# Shaping an antibody interface against a DUF4318 protein

Our target is a DUF4318 domain-containing protein from Bacilli. The site we care about spans a helix, a neighbouring strand and the loops at either end of that strand.

Here is the target: MSKIVDSLKKMIKNSFYIELSTLNYPSDIEVADRIIDYAKGNNCKLILKTQTMPIKFELENELYSATLQMGRGSYYILCTKE

And here is our starting antibody Fv: VH: EVQLVESGGGLVQPGRSLTLSCGASGFKFLALRDHWVRQAPGKGLEWVSGIRFSGTNKGYADSVKGRFIISRDNAKNSLYLHMRSLTAEDTALYYCAKTNLEFSVYDQAMDYWGQGTLVTVSS VL: QSVLTQPPSVSAAPGQKVAISCSGSTSNIEDNGVSWYQQFPGTAPKLLLYDNNKRPSGIPDRFSGSKSGTSATLGITGLQTGDEAVYFCSTWELRKDIGLFGGGTKLTVL

Backbone model:
């Protein structure tokens, strides 16, 4: 469903976050897995390019790079358009 | 060079259990998804089970649900199929196959295949 | 289980063309990518097409694919005797996380 992704592109300048809801430092594999689940839940086309940080991926044909950030109480995946 | 090698097949009696393994070599990274696909003698391909590289998101064909369990060991890049309550209908050549990272989540094309391991379930 | 329907066989002469159909449903073929596999006797399947119409490296452009609604088609032009094989369609059903195969089509090149 590309309408949701199109709306996100309009609202998101160059980056977005995905929450991991964990206090444990995630492995690179767990980060990649969460990105897949994010794309599946939003009906977005996803192609993973790497499995080690920074994880590179295409979401609806746009290339992103993922890095980790620690917030209060959980880790977040910062996805930045390249 | 990339290679997939299945093992663990053989002749078993109905109702017994068997574990298949698939070893992978030459891969730089884990495939997006691993699959077991079987082919009964003279028949077509049947997708049996699949698992995401993380060890989560397991799927099973209706014909094997509740009897087969798929698993992975990421350190060894090894794939397993634990088969219980085998019947003659499970007799087949069992292939392991992989979907590379370059495919979308909507397209789980299997671009790497092993040569298969034969399971025969007979009295 | 053969949820996807293919004709059991097709045939054509060398140099001609053939189309192999694959029929499914909205939840599989229409909503997901379709792949095609070639299998010679005694060998593992080989990926011919993915994402409906994309060719992996090494697959000649005389192999083509298309999809319309719940139906997909593999086209083969310039038939060669070496194309004689069984051809399977396959798709993913994302909502169930399962793979599906068609029953296979035996291509005979006369």
């Amino acid at each position: 469903m590309s309408k949701i992704v199109d709306s996100l592109k309009k609202m998101i300048k160059n980056s977005f976050y995905i929450e991991l809801s964990t206090l444990n430092y995630p492995s690179d594999i767990e980060v990649a897995d969460r990105i897949i689940d994010y794309a599946k839940g939003n009906n977005c086309k996803l192609i993973l390019k790497t499995q080690t940080m920074p994880i590179k991926f295409e979401l609806e044909n746009e290339l992103y790079s993922a890095t980790l950030q620690m917030g209060r109480g959980s880790y977040y995946i910062l996805c930045t358009k390249e | 060079e990339v290679q997939l090698v299945e093992s663990g097949g053989g002749l078993v009696q109905p109702g017994r259990s068997l574990t298949l393994s698939c070893g992978a070599s030459g891969f730089k990274f884990l495939a997006l998804r691993d699959h077991w696909v079987r082919q009964a003698p003279g028949k077509g391909l049947e997708w049996v089970s699949g698992i995401r590289f993380s060890g989560t998101n397991k799927g099973y064909a209706d014909s094997v649900k509740g009897r087969f369990i798929i698993s992975r060991d990421n350190a060894k890049n090894s794939l397993y199929l634990h088969m219980r309550s085998l019947t003659a209908e499970d007799t087949a050549l069992y292939y392991c196959a992989k979907t590379n990272l370059e495919f979308s989540v909507y397209d789980q094309a299997m671009d790497y295949w092993g040569q298969g391991t034969l399971v025969t379930v007979s009295s | 289980q053969s949820v996807l329907t293919q004709p059991p066989s097709v045939s054509a002469a060398p140099g001609q063309k053939v189309a192999i159909s694959c029929s499914g449903s909205t939840s599989n073929i229409e909503d997901n990518g379709v792949s095609w596999y070639q299998q010679f006797p005694g060998t593992a399947p080989k990926l011919l097409l993915y994402d409906n119409n994309k060719r992996p490296s090494g697959i000649p452009d005389r192999f083509s694919g298309s999809k319309s609604g719940t139906s997909a088609t593999l086209g083969i032009t310039g038939l060669q005797t070496g194309d004689e094989a069984v051809y399977f369609c396959s798709t993913w059903e994302l909502r169930k996380d399962i793979g599906l195969f068609g029953g296979g089509t035996k291509l005979t090149v006369l």

Every structure and outcome here is a computed prediction, not a laboratory measurement. Numbering runs sequentially along each chain. Antibody residues are marked heavy or light, and all others belong to the target.

The helix offers two acids, Asp33 and Asp37, and the basic Lys40. Ile29, Ala32 and Ile36 form a nonpolar surface with the strand's Leu46 and Leu48. Each step mutates the parent sequence, meaning the best design so far.

## 1. Heavy Arg52→His + heavy Phe53→Tyr

Heavy Arg52 forms salt bridges with Asp33 and Asp37, while heavy Phe53 rests on Ile29, Ala32, Ile36 and Leu48. Our model estimates that the pair greatly diminishes binding. No reliable complex emerges, perhaps because histidine lacks arginine's reach and charge, or because tyrosine brings a hydroxyl onto a nonpolar surface.

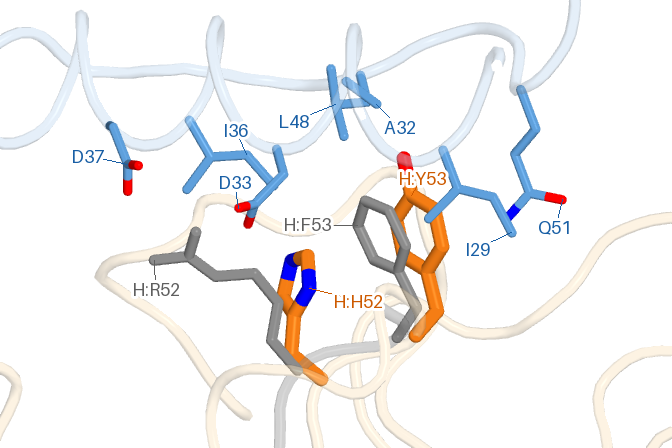
Heavy Arg52→His + heavy Phe53→Tyr near Asp33, Ile36 and Asp37, with old side chains gray, new ones orange and target residues blue. Dashes in these pictures mark polar contacts in a single prediction; the discussion ignores those that don't recur across predictions.

## 2. Heavy Leu30→Lys + light Asp97→Lys

The backbone of heavy Leu30 hydrogen-bonds to Gln51, and light Asp97 pairs with Lys40. Evaluated computationally, these mutations hurt binding. Heavy Lys30 lies against Gln51, but light Lys97 finds no lasting partner. Reversing the charge opposite Lys40 is a likely cost.

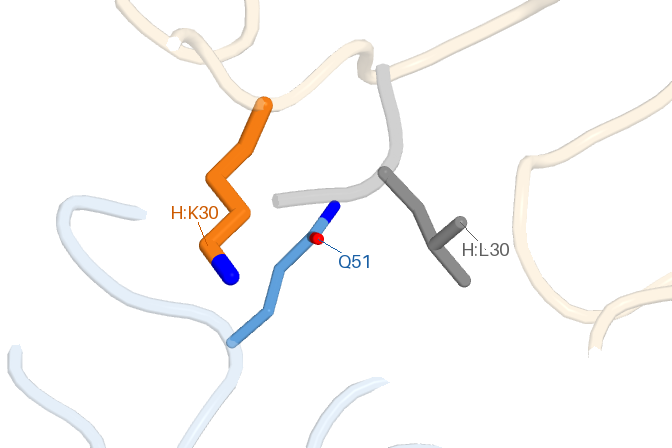
Heavy Leu30→Lys beside Gln51, with the old binder overlaid on the new pose.

## 3. Heavy Leu32→Phe + light Leu94→Tyr

Heavy Leu32 grazes Ile36, and light Leu94 leans on Lys40. We'd expect this variant to bind about as well as the parent sequence, which we retain. Heavy Phe32 reaches Ile36 and Leu48, and light Tyr94 stays on Lys40, so added contact need not bring a gain.

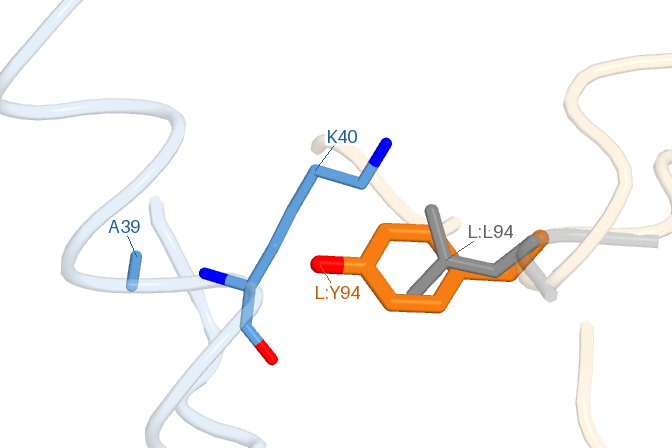
Light Leu94→Tyr beside Ala39 and Lys40.

## 4. Heavy Phe53→Asn + light Lys54→Ser

Heavy Phe53 covers the nonpolar patch, while light Lys54 sits near the similarly charged Lys45. When the pair is modeled, the complex is severely destabilized, with no dependable arrangement. Losing the aromatic ring probably outweighs any relief from repulsion.

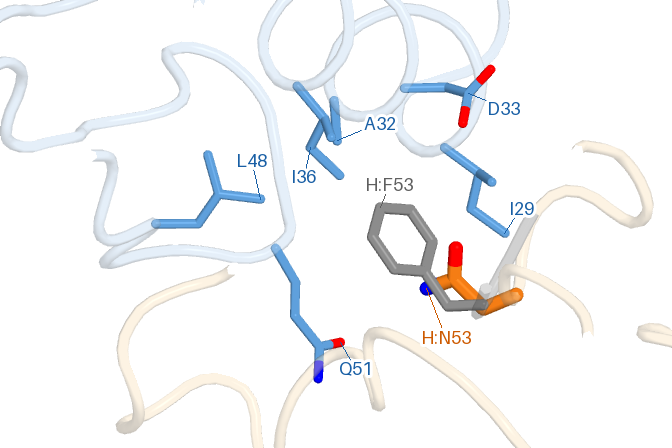
Heavy Phe53→Asn among Ile29, Ala32, Ile36 and Leu48.

## 5. Heavy Glu102→Ile + heavy Tyr106→Leu

Heavy Glu102 skims Ile47 and Leu48. Heavy Tyr106 contacts Asn43 and Lys45, hydrogen-bonding to the Asn43 backbone. Predicted affinity stays roughly level, and the parent sequence stands. Heavy Leu106 settles on Cys44 and Lys45. The lost bond may be dispensable, or offset by a new one from heavy Ser104 to the Leu46 backbone.

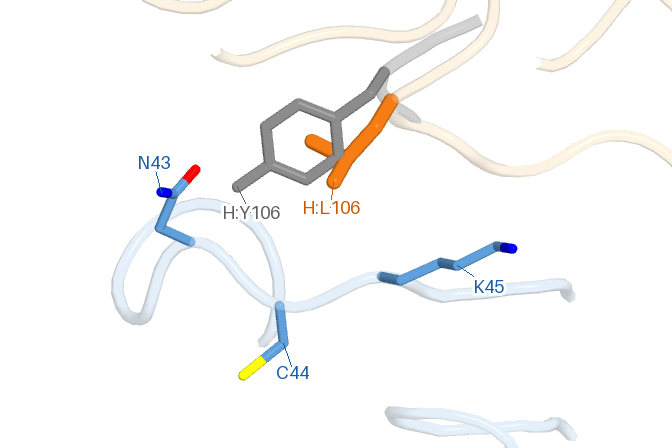
Heavy Tyr106→Leu beside Asn43, Cys44 and Lys45.

## 6. Heavy Ser54→Glu + light Asp97→Tyr

Heavy Ser54 hydrogen-bonds to Asp33, and light Asp97 bridges to Lys40. Our model estimates sharply diminished binding and cannot place the antibody with confidence. Both mutations are suspect, since one sets an acid against an acid and the other removes the countercharge for Lys40.

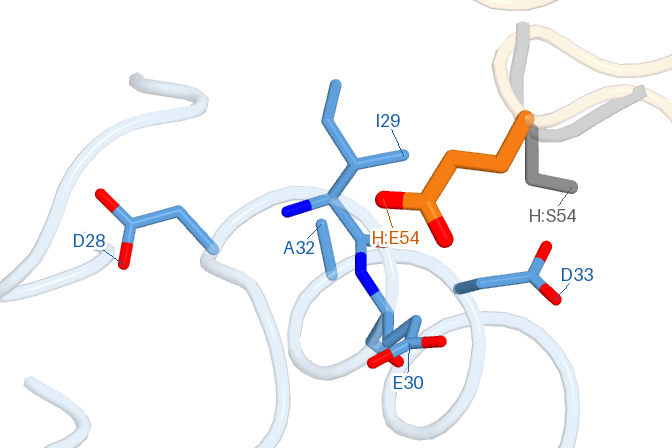
Heavy Ser54→Glu near Glu30 and Asp33, with the variant overlaid on the earlier pose.

## 7. Heavy Phe29→Ile + heavy Ser104→Gly

Heavy Phe29 brushes Gln51, and heavy Ser104 sits against Lys45. In the computed evaluation, this pair hurts binding. Neither replacement keeps a steady contact. Glycine gives up the side chain that met Lys45 and may also loosen CDR-H3.

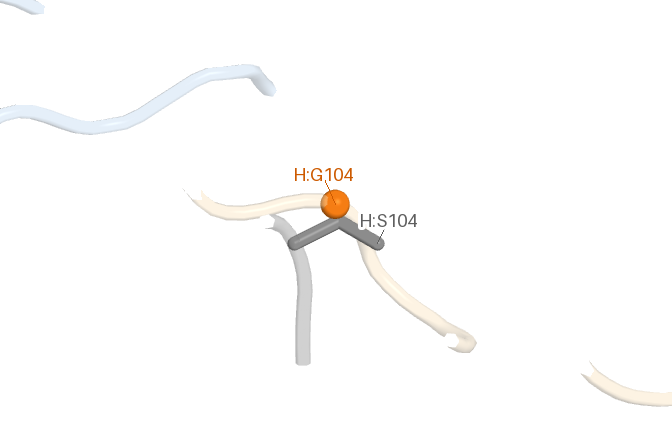
Heavy Ser104→Gly, with the old binder overlaid on the new pose.

## 8. Heavy Phe29→Glu + heavy Tyr106→Phe

We return to heavy Phe29, at the fringe of Gln51, and heavy Tyr106, on Asn43 and Lys45. We'd expect stronger binding, and this variant becomes the parent sequence.

Heavy Glu29 lightly touches Lys49, Thr50 and Gln51. Heavy Phe106 gives up the hydrogen bond but covers Asn43, Cys44 and Lys45. The gain could come from an acid near Lys49, a better-seated ring, or both.

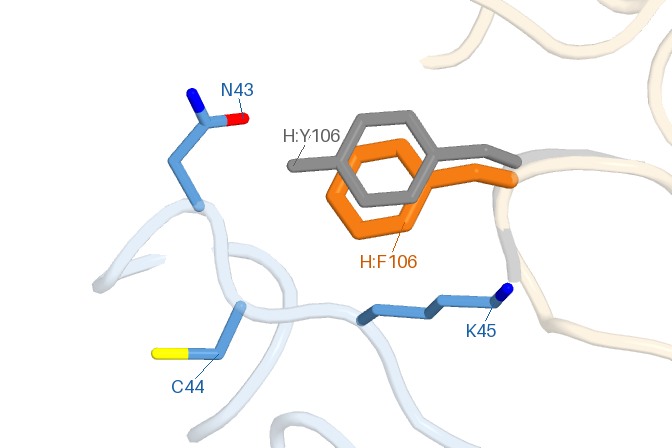
Heavy Tyr106→Phe beside Asn43, Cys44 and Lys45.

## 9. Heavy Phe53→Tyr + heavy Leu101→Phe

Heavy Phe53 now touches Gln51 as well as its nonpolar patch, and heavy Leu101 meets Leu48 and Gln51. Predicted affinity falls relative to the parent sequence. Heavy Phe101 adds Thr50, but heavy Tyr53 retains only Ile29. As in step 1, the hydroxyl seems poorly suited to this patch.

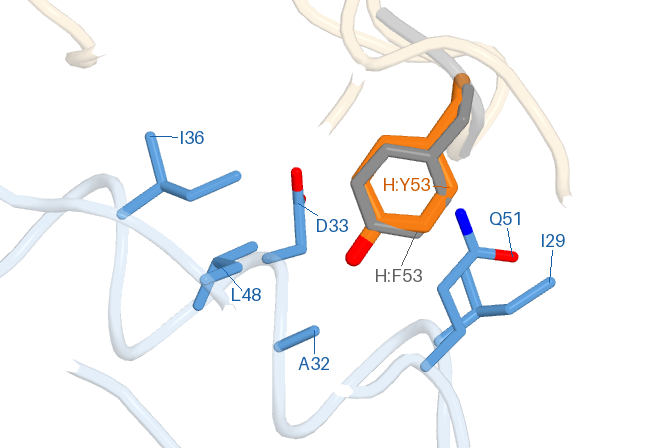
Heavy Phe53→Tyr among Ile29, Ala32, Ile36 and Leu48.

## 10. Heavy Phe53→Lys + heavy Phe106→Tyr

Heavy Phe53 occupies the same patch, and heavy Phe106 lies along Asn43, Cys44 and Lys45. When this pair is modeled, the complex is badly destabilized and its geometry becomes uncertain. The starting design accommodates heavy Tyr106, so the likelier cause is lysine's charge among nonpolar side chains.

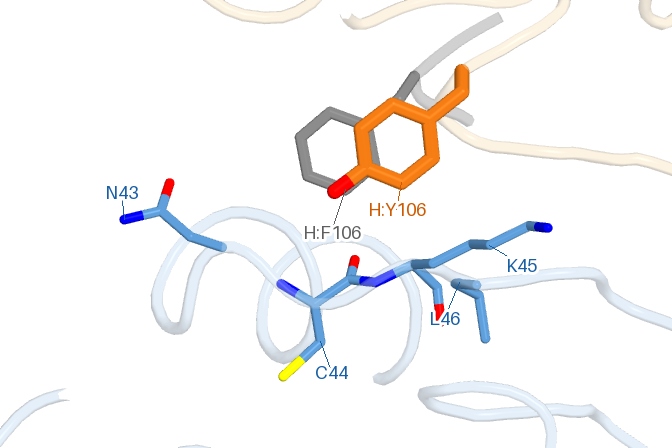
Heavy Phe106→Tyr near Asn43, Cys44, Lys45 and Leu46.

## 11. Heavy Asn57→His + heavy Leu101→Trp + heavy Ser104→Asp + heavy Val105→Ile

Heavy Asn57 just reaches Lys40, heavy Leu101 contacts Leu48 and Gln51, and heavy Ser104 meets Lys45. Heavy Val105 touches Ile36 and Leu46, sharing a backbone hydrogen bond with the latter. Predicted affinity rises, and all four mutations are carried forward.

Heavy His57 hydrogen-bonds to Asp37. Heavy Trp101 spreads across Ala32, Leu48, Thr50 and Gln51 and bonds to the Thr50 backbone. Heavy Asp104 adds a hydrogen bond to the Leu46 backbone, while heavy Ile105 extends to Ala39 and Lys40. Fuller packing and new bonds plausibly outweigh the losses, which include a salt bridge from light Asp51 to Lys45, but we cannot credit any single mutation.

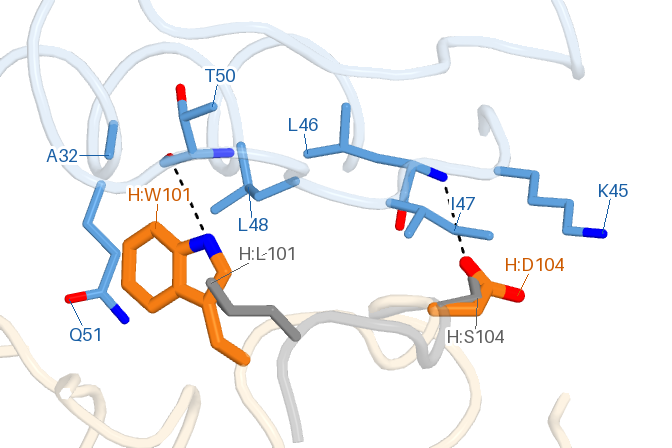
Heavy Leu101→Trp + heavy Ser104→Asp near Ala32, Lys45, Leu46, Leu48 and Thr50.

## 12. Light Arg95→Ser + light Asp97→Glu

Light Arg95 makes glancing contact with Lys40, the salt-bridge partner of light Asp97. Our model estimates that the pair boosts binding, so both join the parent sequence.

The replacements keep those contacts, and light Leu94 loses a backbone hydrogen bond to Lys40, so contacts don't explain the gain. Removing a positive charge near Lys40 may help, as may glutamate's longer reach.

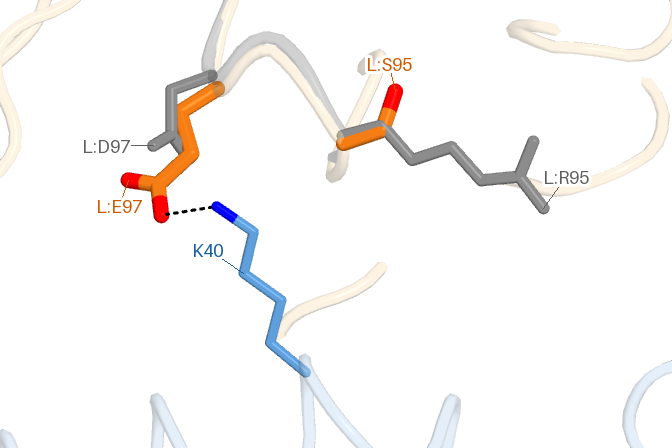
Light Arg95→Ser + light Asp97→Glu beside Lys40.

## 13. Heavy Leu30→Asn + heavy Ile105→Glu

Heavy Leu30 touches Ile29 and bonds to Gln51, while heavy Ile105 nestles among Ile36, Ala39, Lys40 and Leu46. Evaluated by the model, these mutations hurt binding severely. Heavy Asn30 loses Ile29, heavy Glu105 keeps only Ile36, and hydrogen bonds to Leu46 and Thr50 disappear. A charge between helix and strand probably unseats CDR-H3.

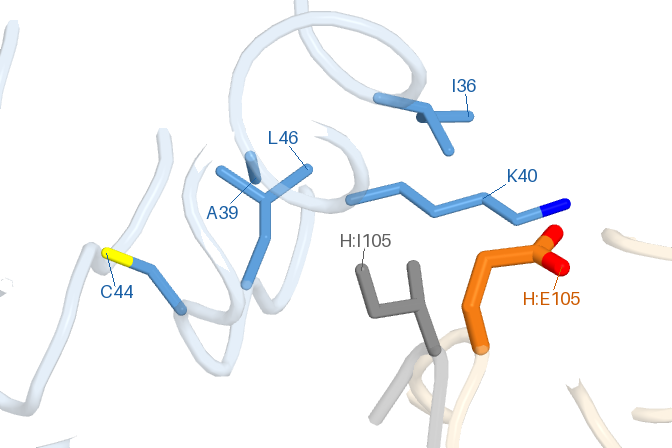
Heavy Ile105→Glu among Ile36, Ala39, Lys40 and Leu46.

## 14. Heavy Glu29→Asp + light Leu94→Tyr

Heavy Glu29 rests on Gln51, and light Leu94 on Lys40. We'd expect far weaker binding than the parent sequence's. Both replacements keep their partners, but heavy Trp101 loses its Thr50 bond and heavy Phe106 leaves Lys45. Light Tyr94 appears tolerated in step 3, suggesting the shorter acid or the changed surroundings, though the contacts hardly explain so large a drop.

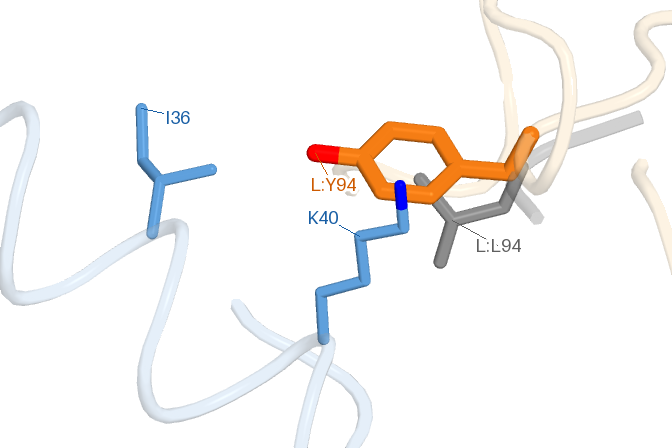
Light Leu94→Tyr near Ile36 and Lys40.

## 15. Heavy Glu29→Ser + heavy Arg52→Lys + heavy His57→Lys + light Asp31→Ile

Heavy Glu29 contacts Gln51, heavy Arg52 bridges Asp33 and Asp37 while lying on Ile36, and heavy His57 bonds to Asp37. Light Asp31 has no regular partner. The modeled complex is strongly destabilized.

Heavy Ser29 hydrogen-bonds to Gln51, and light Ile31 stays uninvolved. Heavy Lys52 keeps both salt bridges but loses Ile36, and heavy Lys57 disengages. Positive charge alone appears insufficient along this helix.

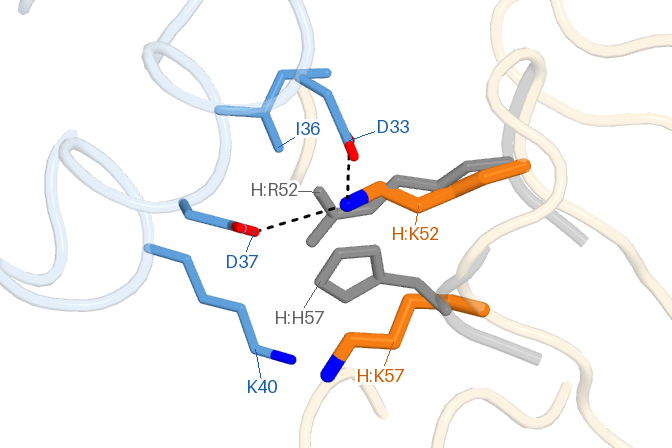
Heavy Arg52→Lys + heavy His57→Lys near Asp33, Ile36, Asp37 and Lys40.

## 16. Heavy Leu30→Val + heavy Asp104→Glu + heavy Phe106→Pro + light Leu94→Glu

Heavy Leu30 meets Ile29 and Gln51, heavy Asp104 holds Lys45 and Leu46, heavy Phe106 covers the Asn43 loop, and light Leu94 touches Lys40. Predicted affinity falls steeply.

The antibody shifts, bringing heavy Val30 onto Leu48 and Thr50. Light Glu94 pairs with Lys40, but heavy Glu104 approaches the like-charged Glu60 and heavy Pro106 loses contact. A distorted CDR-H3 is one plausible cause.

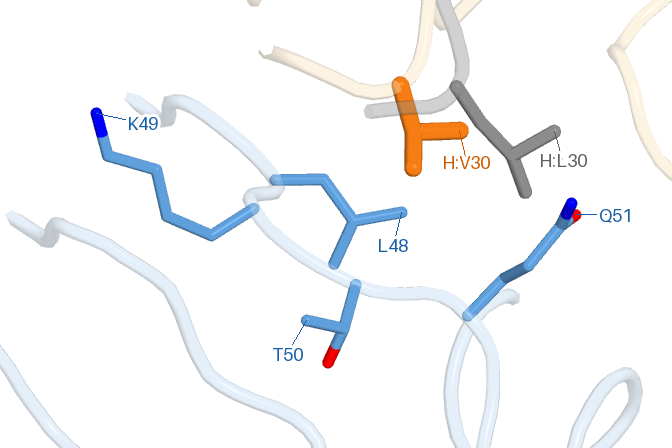
Heavy Leu30→Val near Leu48, Thr50 and Gln51, with the old binder overlaid on the new pose.

## 17. Heavy Trp101→His + heavy Glu102→Ile

Heavy Trp101 spans Ala32, Leu48, Thr50 and Gln51, and heavy Glu102 by now forms a salt bridge with Lys49. Our model estimates diminished binding. Both replacements make only faint contact. The smaller ring probably costs packing, and isoleucine removes a bridge that is absent in step 5.

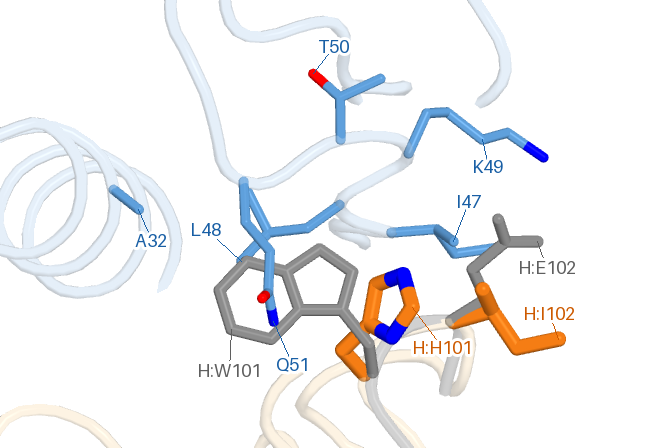
Heavy Trp101→His + heavy Glu102→Ile near Ala32, Leu48, Lys49 and Thr50.

## 18. Heavy Arg52→Tyr + heavy His57→Ala + heavy Phe103→Pro + heavy Phe106→Val

Heavy Arg52 and heavy His57 engage the helix acids, heavy Phe103 skims Leu46 and Ile47, and heavy Phe106 lines the Asn43 loop. On computational evaluation, these mutations greatly hurt binding, leaving no trustworthy placement. Stripping partners from the acids while constraining CDR-H3 with proline probably disturbs both sides of the site.

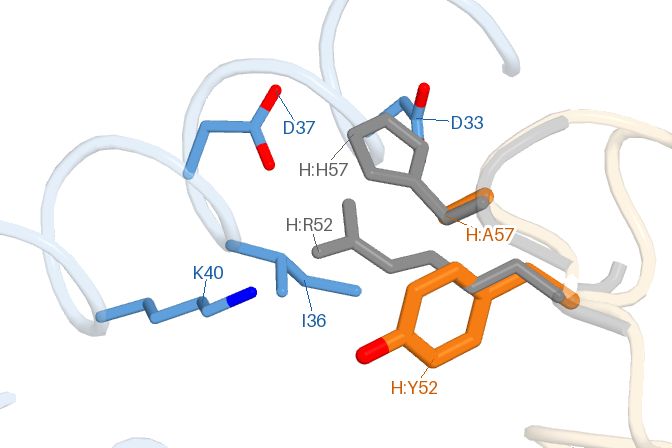
Heavy Arg52→Tyr + heavy His57→Ala near Asp33 and Asp37, with the variant overlaid on the earlier pose.

## What this target wants

The best design combines the mutations of steps 8, 11 and 12, and is predicted to bind far better than the start, with a confidently modeled interface.

Here is its sequence: VH: EVQLVESGGGLVQPGRSLTLSCGASGFKELALRDHWVRQAPGKGLEWVSGIRFSGTHKGYADSVKGRFIISRDNAKNSLYLHMRSLTAEDTALYYCAKTNWEFDIFDQAMDYWGQGTLVTVSS VL: QSVLTQPPSVSAAPGQKVAISCSGSTSNIEDNGVSWYQQFPGTAPKLLLYDNNKRPSGIPDRFSGSKSGTSATLGITGLQTGDEAVYFCSTWELSKEIGLFGGGTKLTVL

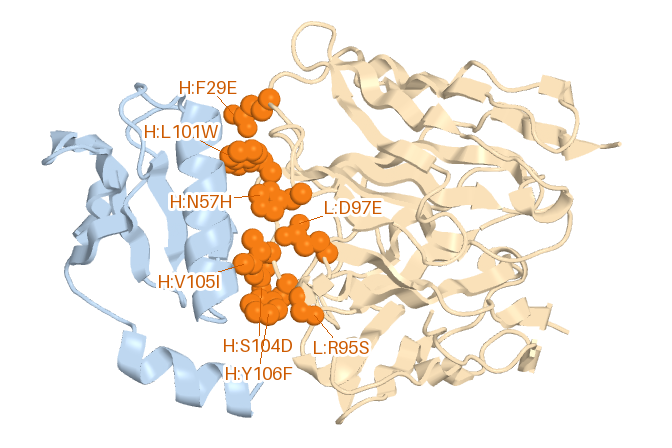
The final complex, with the target pale blue, the binder pale orange and side chains that differ from the start as orange spheres.

Along the helix, the predictions favor arginine at heavy 52 for Asp33 and Asp37, supported by hydrogen bonds from heavy Ser54, heavy Thr56 and heavy His57. They favor phenylalanine at heavy 53 for the nonpolar patch, and an acid at light 97 facing Lys40.

Along the strand and its loops, they favor a large aromatic at heavy 101, an acid at heavy 102 for Lys49, and a short hydrogen-bonding side chain at heavy 104. Heavy 105 suits a branched hydrophobe whose backbone pairs with Leu46, while heavy Phe106 and heavy Glu29 cover the two ends.

Because the mutations always come in groups, these preferences remain inferences. With that caution, the predictions argue against polar groups at heavy 53, acids at heavy 54 or heavy 105, and glycine or proline at the CDR-H3 positions tried. Even swaps that preserve charge deserve care, since shape and reach appear to matter too.